Reshaping a nanobody against a bacterial hydrolase

The target is a gamma-glutamyl-gamma-aminobutyrate hydrolase family protein from a Planctomycetota bacterium, and the binder is a 113-residue nanobody.

Target sequence: MKPRIGITSNLTVLDGRLRAHLAAAYLDAVAAAGGTPIILAPPPDPADAPAALDAVAALIPSGGADVDPQLWGEAPHPKTSILDPRRQRWDLRLIAEADARRMPVLGICLGCQEMAVARGGRLIQHVPDEPGARPHHGGDAHPRITHPVAIERGSLLARIVGAENLDVNSSHHQAAREPGRSMCVVARSPDGIIEAIEDPSPGRFFLGVQWHPEDIADQLRHRALFEALVRAAAGTRT

Starting nanobody: QVQLQESGGGLVQPGGSLRLSCAASGTLARIDFMGWYRQAPGKERELVASILSNGITRYAESVEGRFTISRDNVKNTLYLQMNSLKPEDTAMYYCRDLLENSWGQGTQVTVSS

Structure prediction before any mutation:
Amino acid sequence: MKPRIGITSNLTVLDGRLRAHLAAAYLDAVAAAGGTPIILAPPPDPADAPAALDAVAALIPSGGADVDPQLWGEAPHPKTSILDPRRQRWDLRLIAEADARRMPVLGICLGCQEMAVARGGRLIQHVPDEPGARPHHGGDAHPRITHPVAIERGSLLARIVGAENLDVNSSHHQAAREPGRSMCVVARSPDGIIEAIEDPSPGRFFLGVQWHPEDIADQLRHRALFEALVRAAAGTRT
Amino acid sequence: QVQLQESGGGLVQPGGSLRLSCAASGTLARIDFMGWYRQAPGKERELVASILSNGITRYAESVEGRFTISRDNVKNTLYLQMNSLKPEDTAMYYCRDLLENSWGQGTQVTVSS
Repeated sequence: MKPRIGITSNLTVLDGRLRAHLAAAYLDAVAAAGGTPIILAPPPDPADAPAALDAVAALIPSGGADVDPQLWGEAPHPKTSILDPRRQRWDLRLIAEADARRMPVLGICLGCQEMAVARGGRLIQHVPDEPGARPHHGGDAHPRITHPVAIERGSLLARIVGAENLDVNSSHHQAAREPGRSMCVVARSPDGIIEAIEDPSPGRFFLGVQWHPEDIADQLRHRALFEALVRAAAGTRT
Repeated sequence: QVQLQESGGGLVQPGGSLRLSCAASGTLARIDFMGWYRQAPGKERELVASILSNGITRYAESVEGRFTISRDNVKNTLYLQMNSLKPEDTAMYYCRDLLENSWGQGTQVTVSS
């Protein structure tokens, strides 16, 4: 039986109505990797988080807007666009519960940032304000850009992608500043911005990436992230 | 859906101690991402201490070493132990559920000789 992979959804107003939605690229990447994608849309009552995780063997916190910086005691930067509170509490409760169960987690973009915050880390609220910052998003016509990342030798990420350098697609204005307790930084862009974090504990699959591998899962090294998550989900003993 | 009730504030001399409590109730009451904030007259609310689901704590620099945040998951109660109190700690103290965006009514702490 294919392992079920839970994927958090966005919650925004589209065509005048509040809609739970998720880019199909996440569904396609999980399916191509041999998993069954399950959308975990935020309910009105987040008390459903444990029951939602009972239905899946792994979690993908997906992309979206920004985490409320009050979680680490900062006032919002003028460029911060805070998540719908219903999405934010859902994501953070799912991540905390998955972590307590040692469930495999692959956080993508916002999801990577949420994993840092859930482990007590902090975020850079606006990367362009950082000294020496380079572009991490494109303009309106080409919102994603490509840049390299350097990957830590011996990391789970390095083993998954089979490389210590990787070209990634980028579309973010925030990033982790501190990766959180028991987390290691395992990838950085040339300007020093954190691009991946992981729990280095043996056997633990708790990995966040700042780019969007779902949009370039036609490339073998990015597809490998989803394949590794699905393998970890199939091997989970709980 | 979360109700928060602070208690334990009062008047205390410099160097004294107080322990604040925050009882959480309601069907969504979980004390897994909680914080204590304070607001002095004419100032904005500031985070004093927070505690996350995994037990990680964070403190404002002005209170580190003097204040301790803790919780009792059985009683659904958050605590703030405040030692070596200073006049600049005078403020209304609020408990907050960081995920439910819920605040208590506040409890006044006044430090004066």

The site on the target is largely helical. One stretch presents Q70, L71 and W72, while another runs from P85 to A100 and carries the positively charged R89 and R93. Loops around D45, G120 and R181 line the edges.

All structures and binding effects here are model predictions, so experiments might show something different. Each mutant is made from, and compared with, the best design so far, called the reference.

True or false: L99P would boost the binder's predicted affinity for the target? False; predicted affinity falls sharply. In the reference, this CDR3 leucine rests against the target's R89, L92 and R93. The mutant cannot be placed reliably on the target, so its contacts are unknown. Proline has a shorter reach and restricts the backbone, and either property could spoil the fit. Leucine stays.

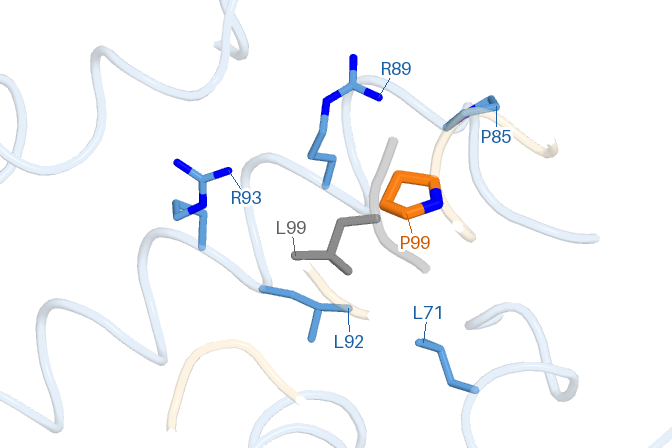
L99P beside target L71, P85, R89, L92 and R93, with the old side chain in gray, the new one in orange and target residues in blue. These views use one predicted model apiece and draw its polar contacts as dashes; the text counts only contacts that most of the models share.

Does combining R30Q, R96K and L98I strengthen modelled binding? Yes, it is predicted to strengthen binding greatly. In CDR1, R30 sits close to the like charge of target R93, whereas neutral Q30 hydrogen bonds to that arginine and lies against target P46 and R89. In CDR3, R96K trades a salt bridge with target D68 for a hydrogen bond to Q70, and L98I extends its packing from target L71 to Q70 as well.

The whole binder also shifts. Its D32 gains a salt bridge to target R89, while its R58 loses one to target E178 and its framework residues Y37 and L47 give up contacts. Relief of charge repulsion is a plausible cause of the gain, but no single substitution can be credited. This mutant becomes the reference.

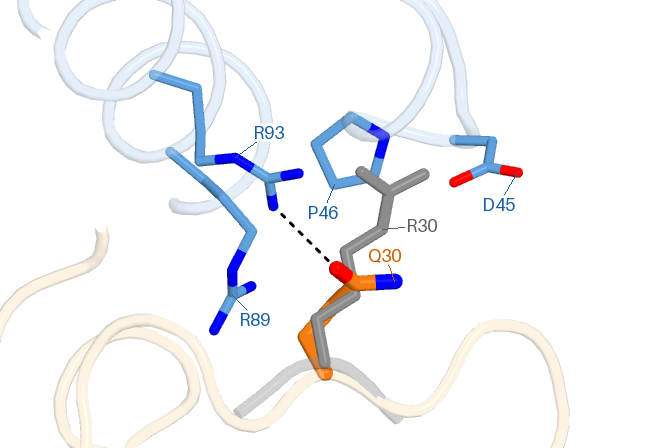
R30Q near target D45, P46, R89 and R93, with the earlier binder laid onto the mutant's pose.

What does N54G do to predicted affinity? It reduces it greatly. The CDR2 asparagine hydrogen bonds to the backbone of target A118, and with glycine no dependable arrangement of the complex emerges. Removing the side chain probably costs a polar anchor and loosens the loop. N54 is retained.

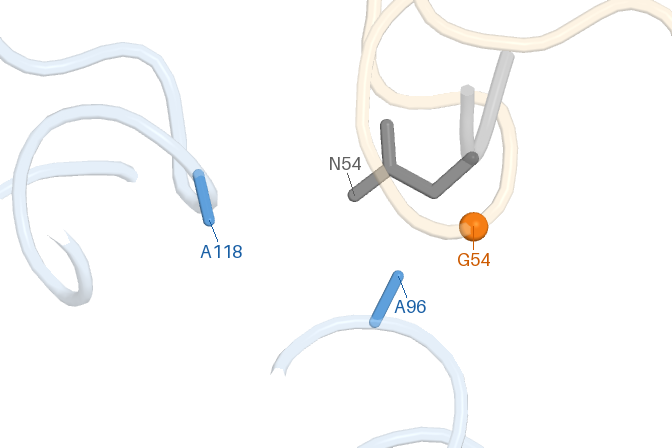
N54G with target A96 and A118.

Does the L99I mutant enhance computed binding? Yes, it is predicted to bind better. Leucine in the reference touches target L71, Q88 and R89; isoleucine keeps Q88 and R89 but exchanges L71 for P85. The side chains are equal in size and both hydrophobic, so branching nearer the backbone seems to suit this end of the target helix. L99I is carried forward.

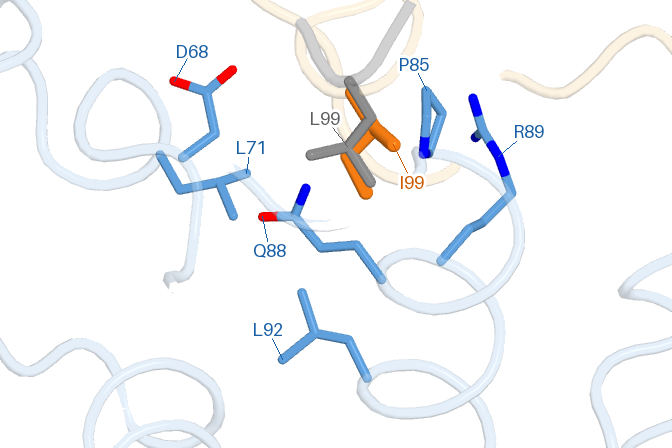
L99I among target L71, P85, Q88, R89 and L92.

Would the N54D mutant be expected to bind better or worse than the reference? Much worse, by prediction. The reference's hydrogen bond to the backbone of target A118 is again at stake, and the mutant's placement is too uncertain to inspect. Aspartate has nearly the shape of asparagine but is charged and cannot donate a side-chain hydrogen bond. Together with the glycine result, this suggests that the amide itself matters. The reference stands.

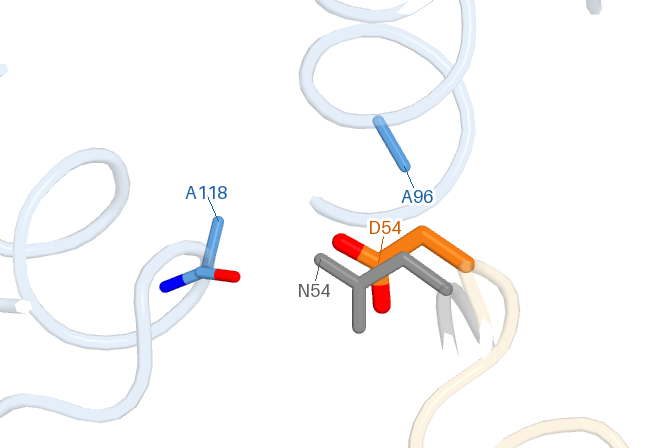
N54D with target A96 and A118.

Is predicted binding gained or reduced with L28T, I98T and I99Y together? Reduced, and by a lot. In the reference, binder L28 leans on target P44 and D45, I98 on target Q70 and L71, and I99 on target P85, Q88 and R89. The mutant has no trustworthy pose. Smaller, polar threonines may weaken this packing, or tyrosine may crowd the helix, but the effects cannot be separated. None is kept.

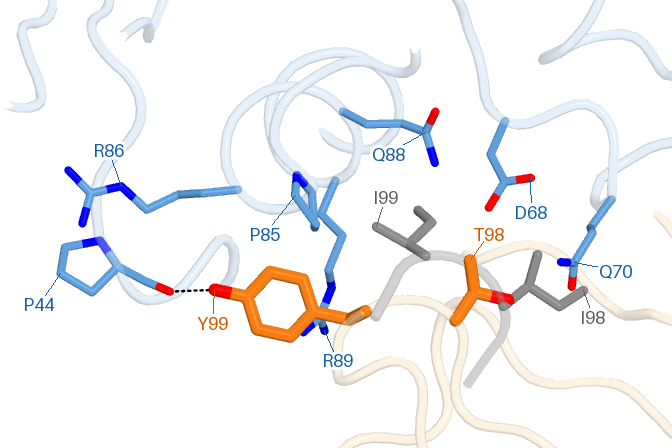
I99Y and I98T near target D68, Q70, P85, Q88 and R89.

True or false: L28V, N54E and K96Y together would boost computed affinity? False; computed affinity drops steeply. These substitutions alter the binder residues that meet target P44 and D45, the A118 backbone, and Q70, respectively, and no reliable complex shows what replaces those contacts. An acid at position 54 is suspect after N54D, although the shorter valine or bulky tyrosine could contribute. The reference is unchanged.

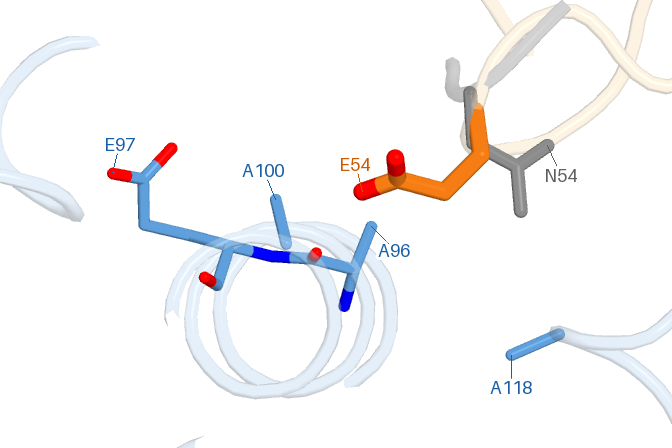
N54E near target A96, E97, A100 and A118, with the mutant laid onto the reference's pose.

Does D32E strengthen predicted binding? No, predicted binding gets much weaker. The CDR1 aspartate both nestles against target R89 and R93 and forms salt bridges with them. Glutamate preserves the charge pairing but loses the packing. Nearby, binder L28 leaves target P44 and D45, and binder Q30 leaves R89, although framework L47 regains target G73. The extra methylene may push CDR1 out of its close fit. Aspartate stays.

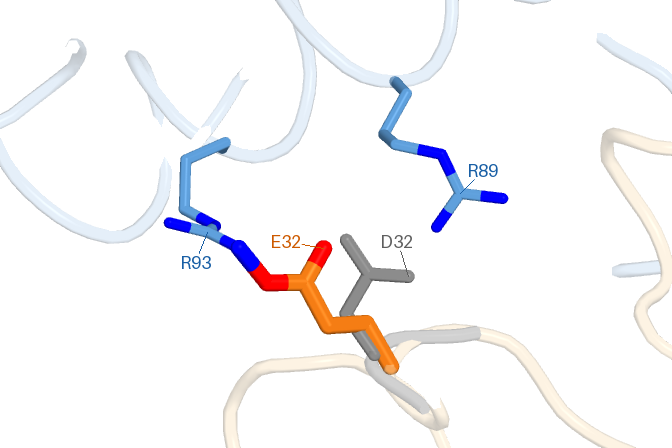
D32E facing target R89 and R93.

What do S50I and S53L together do to modelled affinity? They raise it. Both CDR2 serines only graze the target. In their place, I50 packs against target W72, and L53 against target R93 and A96. Binder N54 also moves its hydrogen bond from the backbone of target A118 to that of A96. The larger hydrophobic side chains probably fill space that the serines leave open, though this mutant does not reveal each one's share. Both enter the reference.

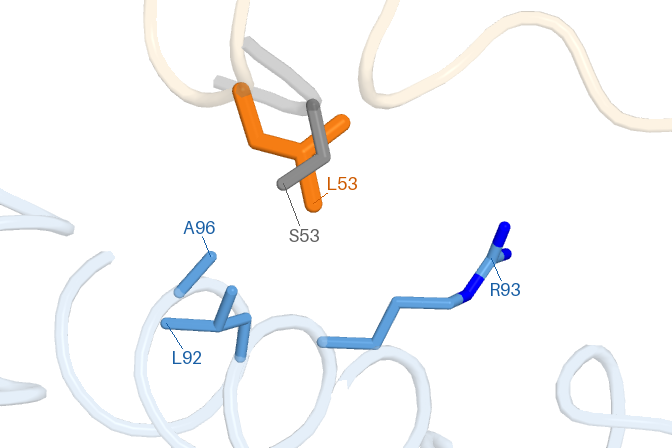
S53L beside target L92, R93 and A96.

Does the mutant carrying L53I and K96E enhance predicted binding? No, it reduces predicted binding severely. The reference has L53 against target R93 and A96, and K96 hydrogen bonded to target Q70; where the mutant sits is unclear. Glutamate might be repelled by target D68, which pairs with this position in the starting design, or isoleucine might fit the helix poorly. Neither is adopted.

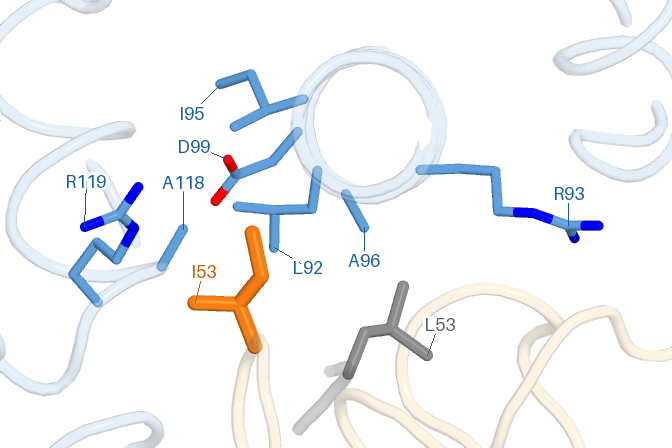
L53I among target L92, R93, A96, D99 and A118.

Would a mutant with Q30E and I99W be expected to bind better or worse than the reference? Far worse, according to the model. Binder Q30 hydrogen bonds to target R93, and I99 fits against target P85, Q88 and R89, but the mutant yields no credible pose for comparison. Glutamate looks attractive near arginines, so tryptophan's bulk may be the trouble. That would agree with the I99Y mutant, though neither aromatic is tested alone. Both substitutions are dropped.

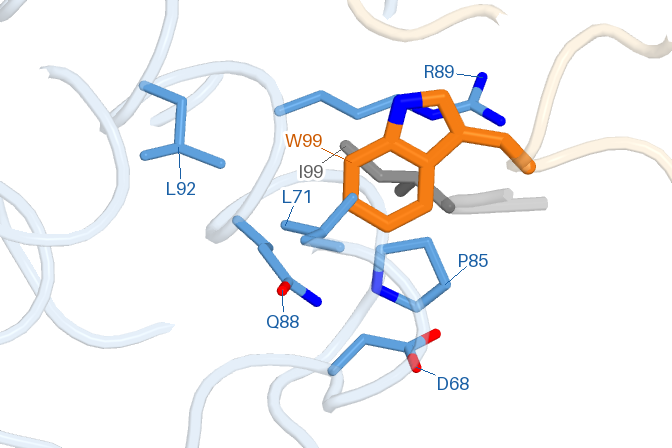
I99W among target L71, P85, Q88, R89 and L92.

Is computed binding gained or reduced with Q30S, K96R and I98L? Greatly reduced. S30 hydrogen bonds to target R89 but lacks glutamine's packing and its bond to R93. The other substitutions restore starting residues: R96 still bonds to target Q70, while L98 touches target L71 without reaching Q70. Binder D32 and F33 also lose their hold on R89. A looser fit around the target's arginines may explain the decline, with the responsible substitution unresolved. The reference remains.

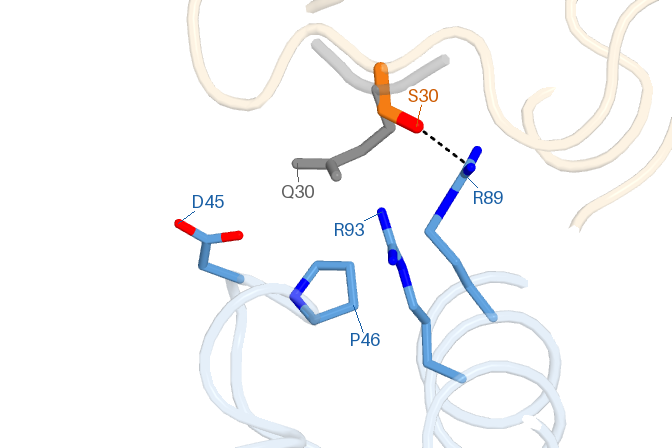
Q30S near target D45, P46, R89 and R93.

True or false: I50S would boost predicted affinity? False; predicted affinity goes down a long way. Isoleucine's packing on target W72 disappears, and serine makes no lasting contact. Binder F33 also slips off target R89 and R93, and N54 loses its bond to the target A96 backbone. This reversal isolates position 50 and suggests that, at least with L53 present, isoleucine helps seat the wider interface. I50 is kept.

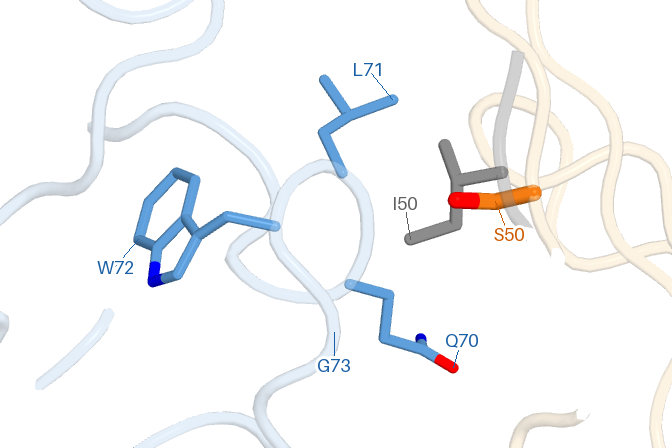
I50S beside target Q70, L71, W72 and G73.

Does pairing D97P with N101F strengthen modelled binding? No, modelled binding becomes far weaker. In CDR3, D97 forms a salt bridge with target R89, and N101 just brushes target Q70. Neither replacement stays in touch with the target, and binder L28 and Q30 lose packing, despite some new contacts elsewhere. The missing salt bridge or a proline-distorted loop could be responsible, but an effect of phenylalanine cannot be excluded. Neither goes forward.

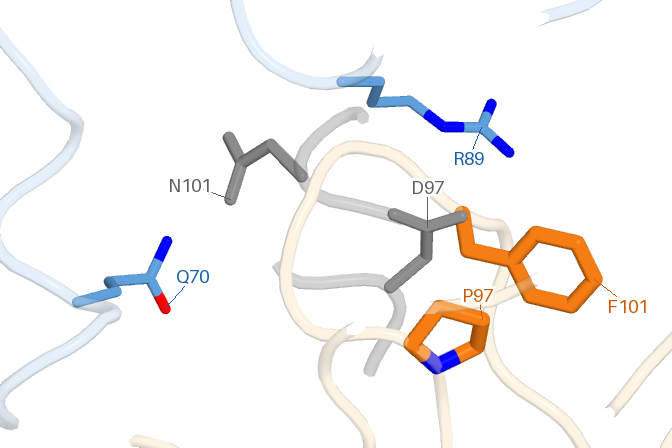
D97P and N101F with target Q70 and R89.

What does D32E do to predicted affinity now that the reference carries I50 and L53? It again reduces it sharply. The salt bridges to target R89 and R93 survive, but this residue's packing moves from R89 to R93. Binder Q30 loses target P46, and F33 pulls away from both arginines. As before, the longer acid appears to disturb its CDR1 neighbours, and D32 stays.

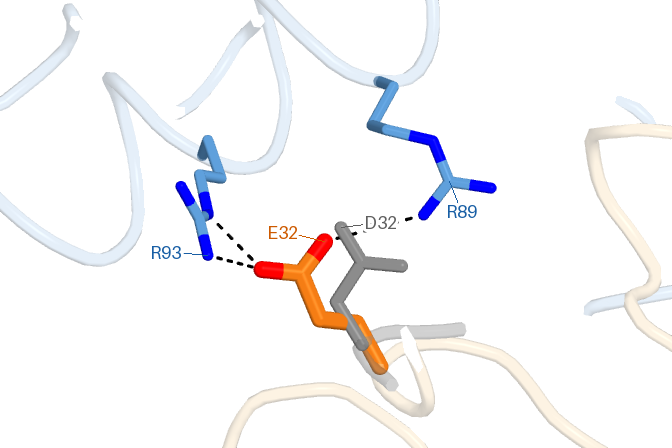
D32E alongside target R89 and R93.

The best design overall carries R30Q, S50I, S53L, R96K, L98I and L99I. It is predicted to bind far better than the starting nanobody, and its interface is modelled with confidence.

Final nanobody: QVQLQESGGGLVQPGGSLRLSCAASGTLAQIDFMGWYRQAPGKERELVAIILLNGITRYAESVEGRFTISRDNVKNTLYLQMNSLKPEDTAMYYCKDIIENSWGQGTQVTVSS

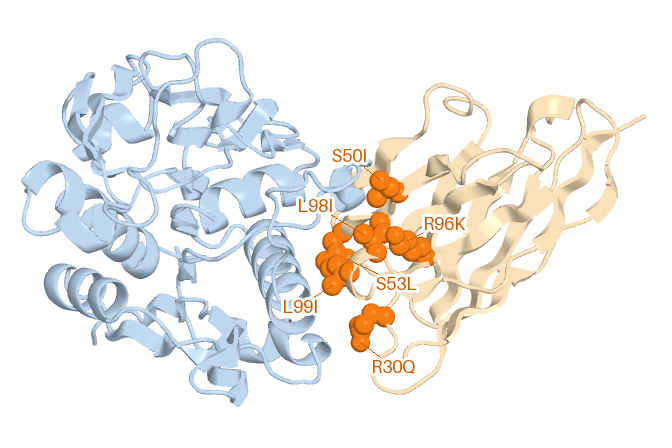
The final complex, with the target in pale blue, the binder in pale orange and side chains that differ from the start as orange spheres.

So what does this target want from a binder? Around its R89 and R93, the predictions favor closely fitted neutral and acidic side chains: binder Q30 for hydrogen bonding, F33 for packing, and D32, D97 and E100 for salt bridges. Length matters as well as charge, with aspartate preferred to glutamate at position 32.

They also favor medium-sized hydrophobic residues, most clearly binder I50 on target W72 and I99 against target P85, Q88 and R89, along with asparagine at binder position 54 to bond with the target's backbone. Binder L53, K96 and I98 belong to the favored design too, although, like Q30, they improve predicted binding only as parts of combinations in these mutants.

The predictions argue against serine at binder position 50, glycine or an acid at 54, and proline at 99. More tentatively, they discourage large aromatics at 99, an acid at 96, and a positive charge at 30, where it would face the target's R93.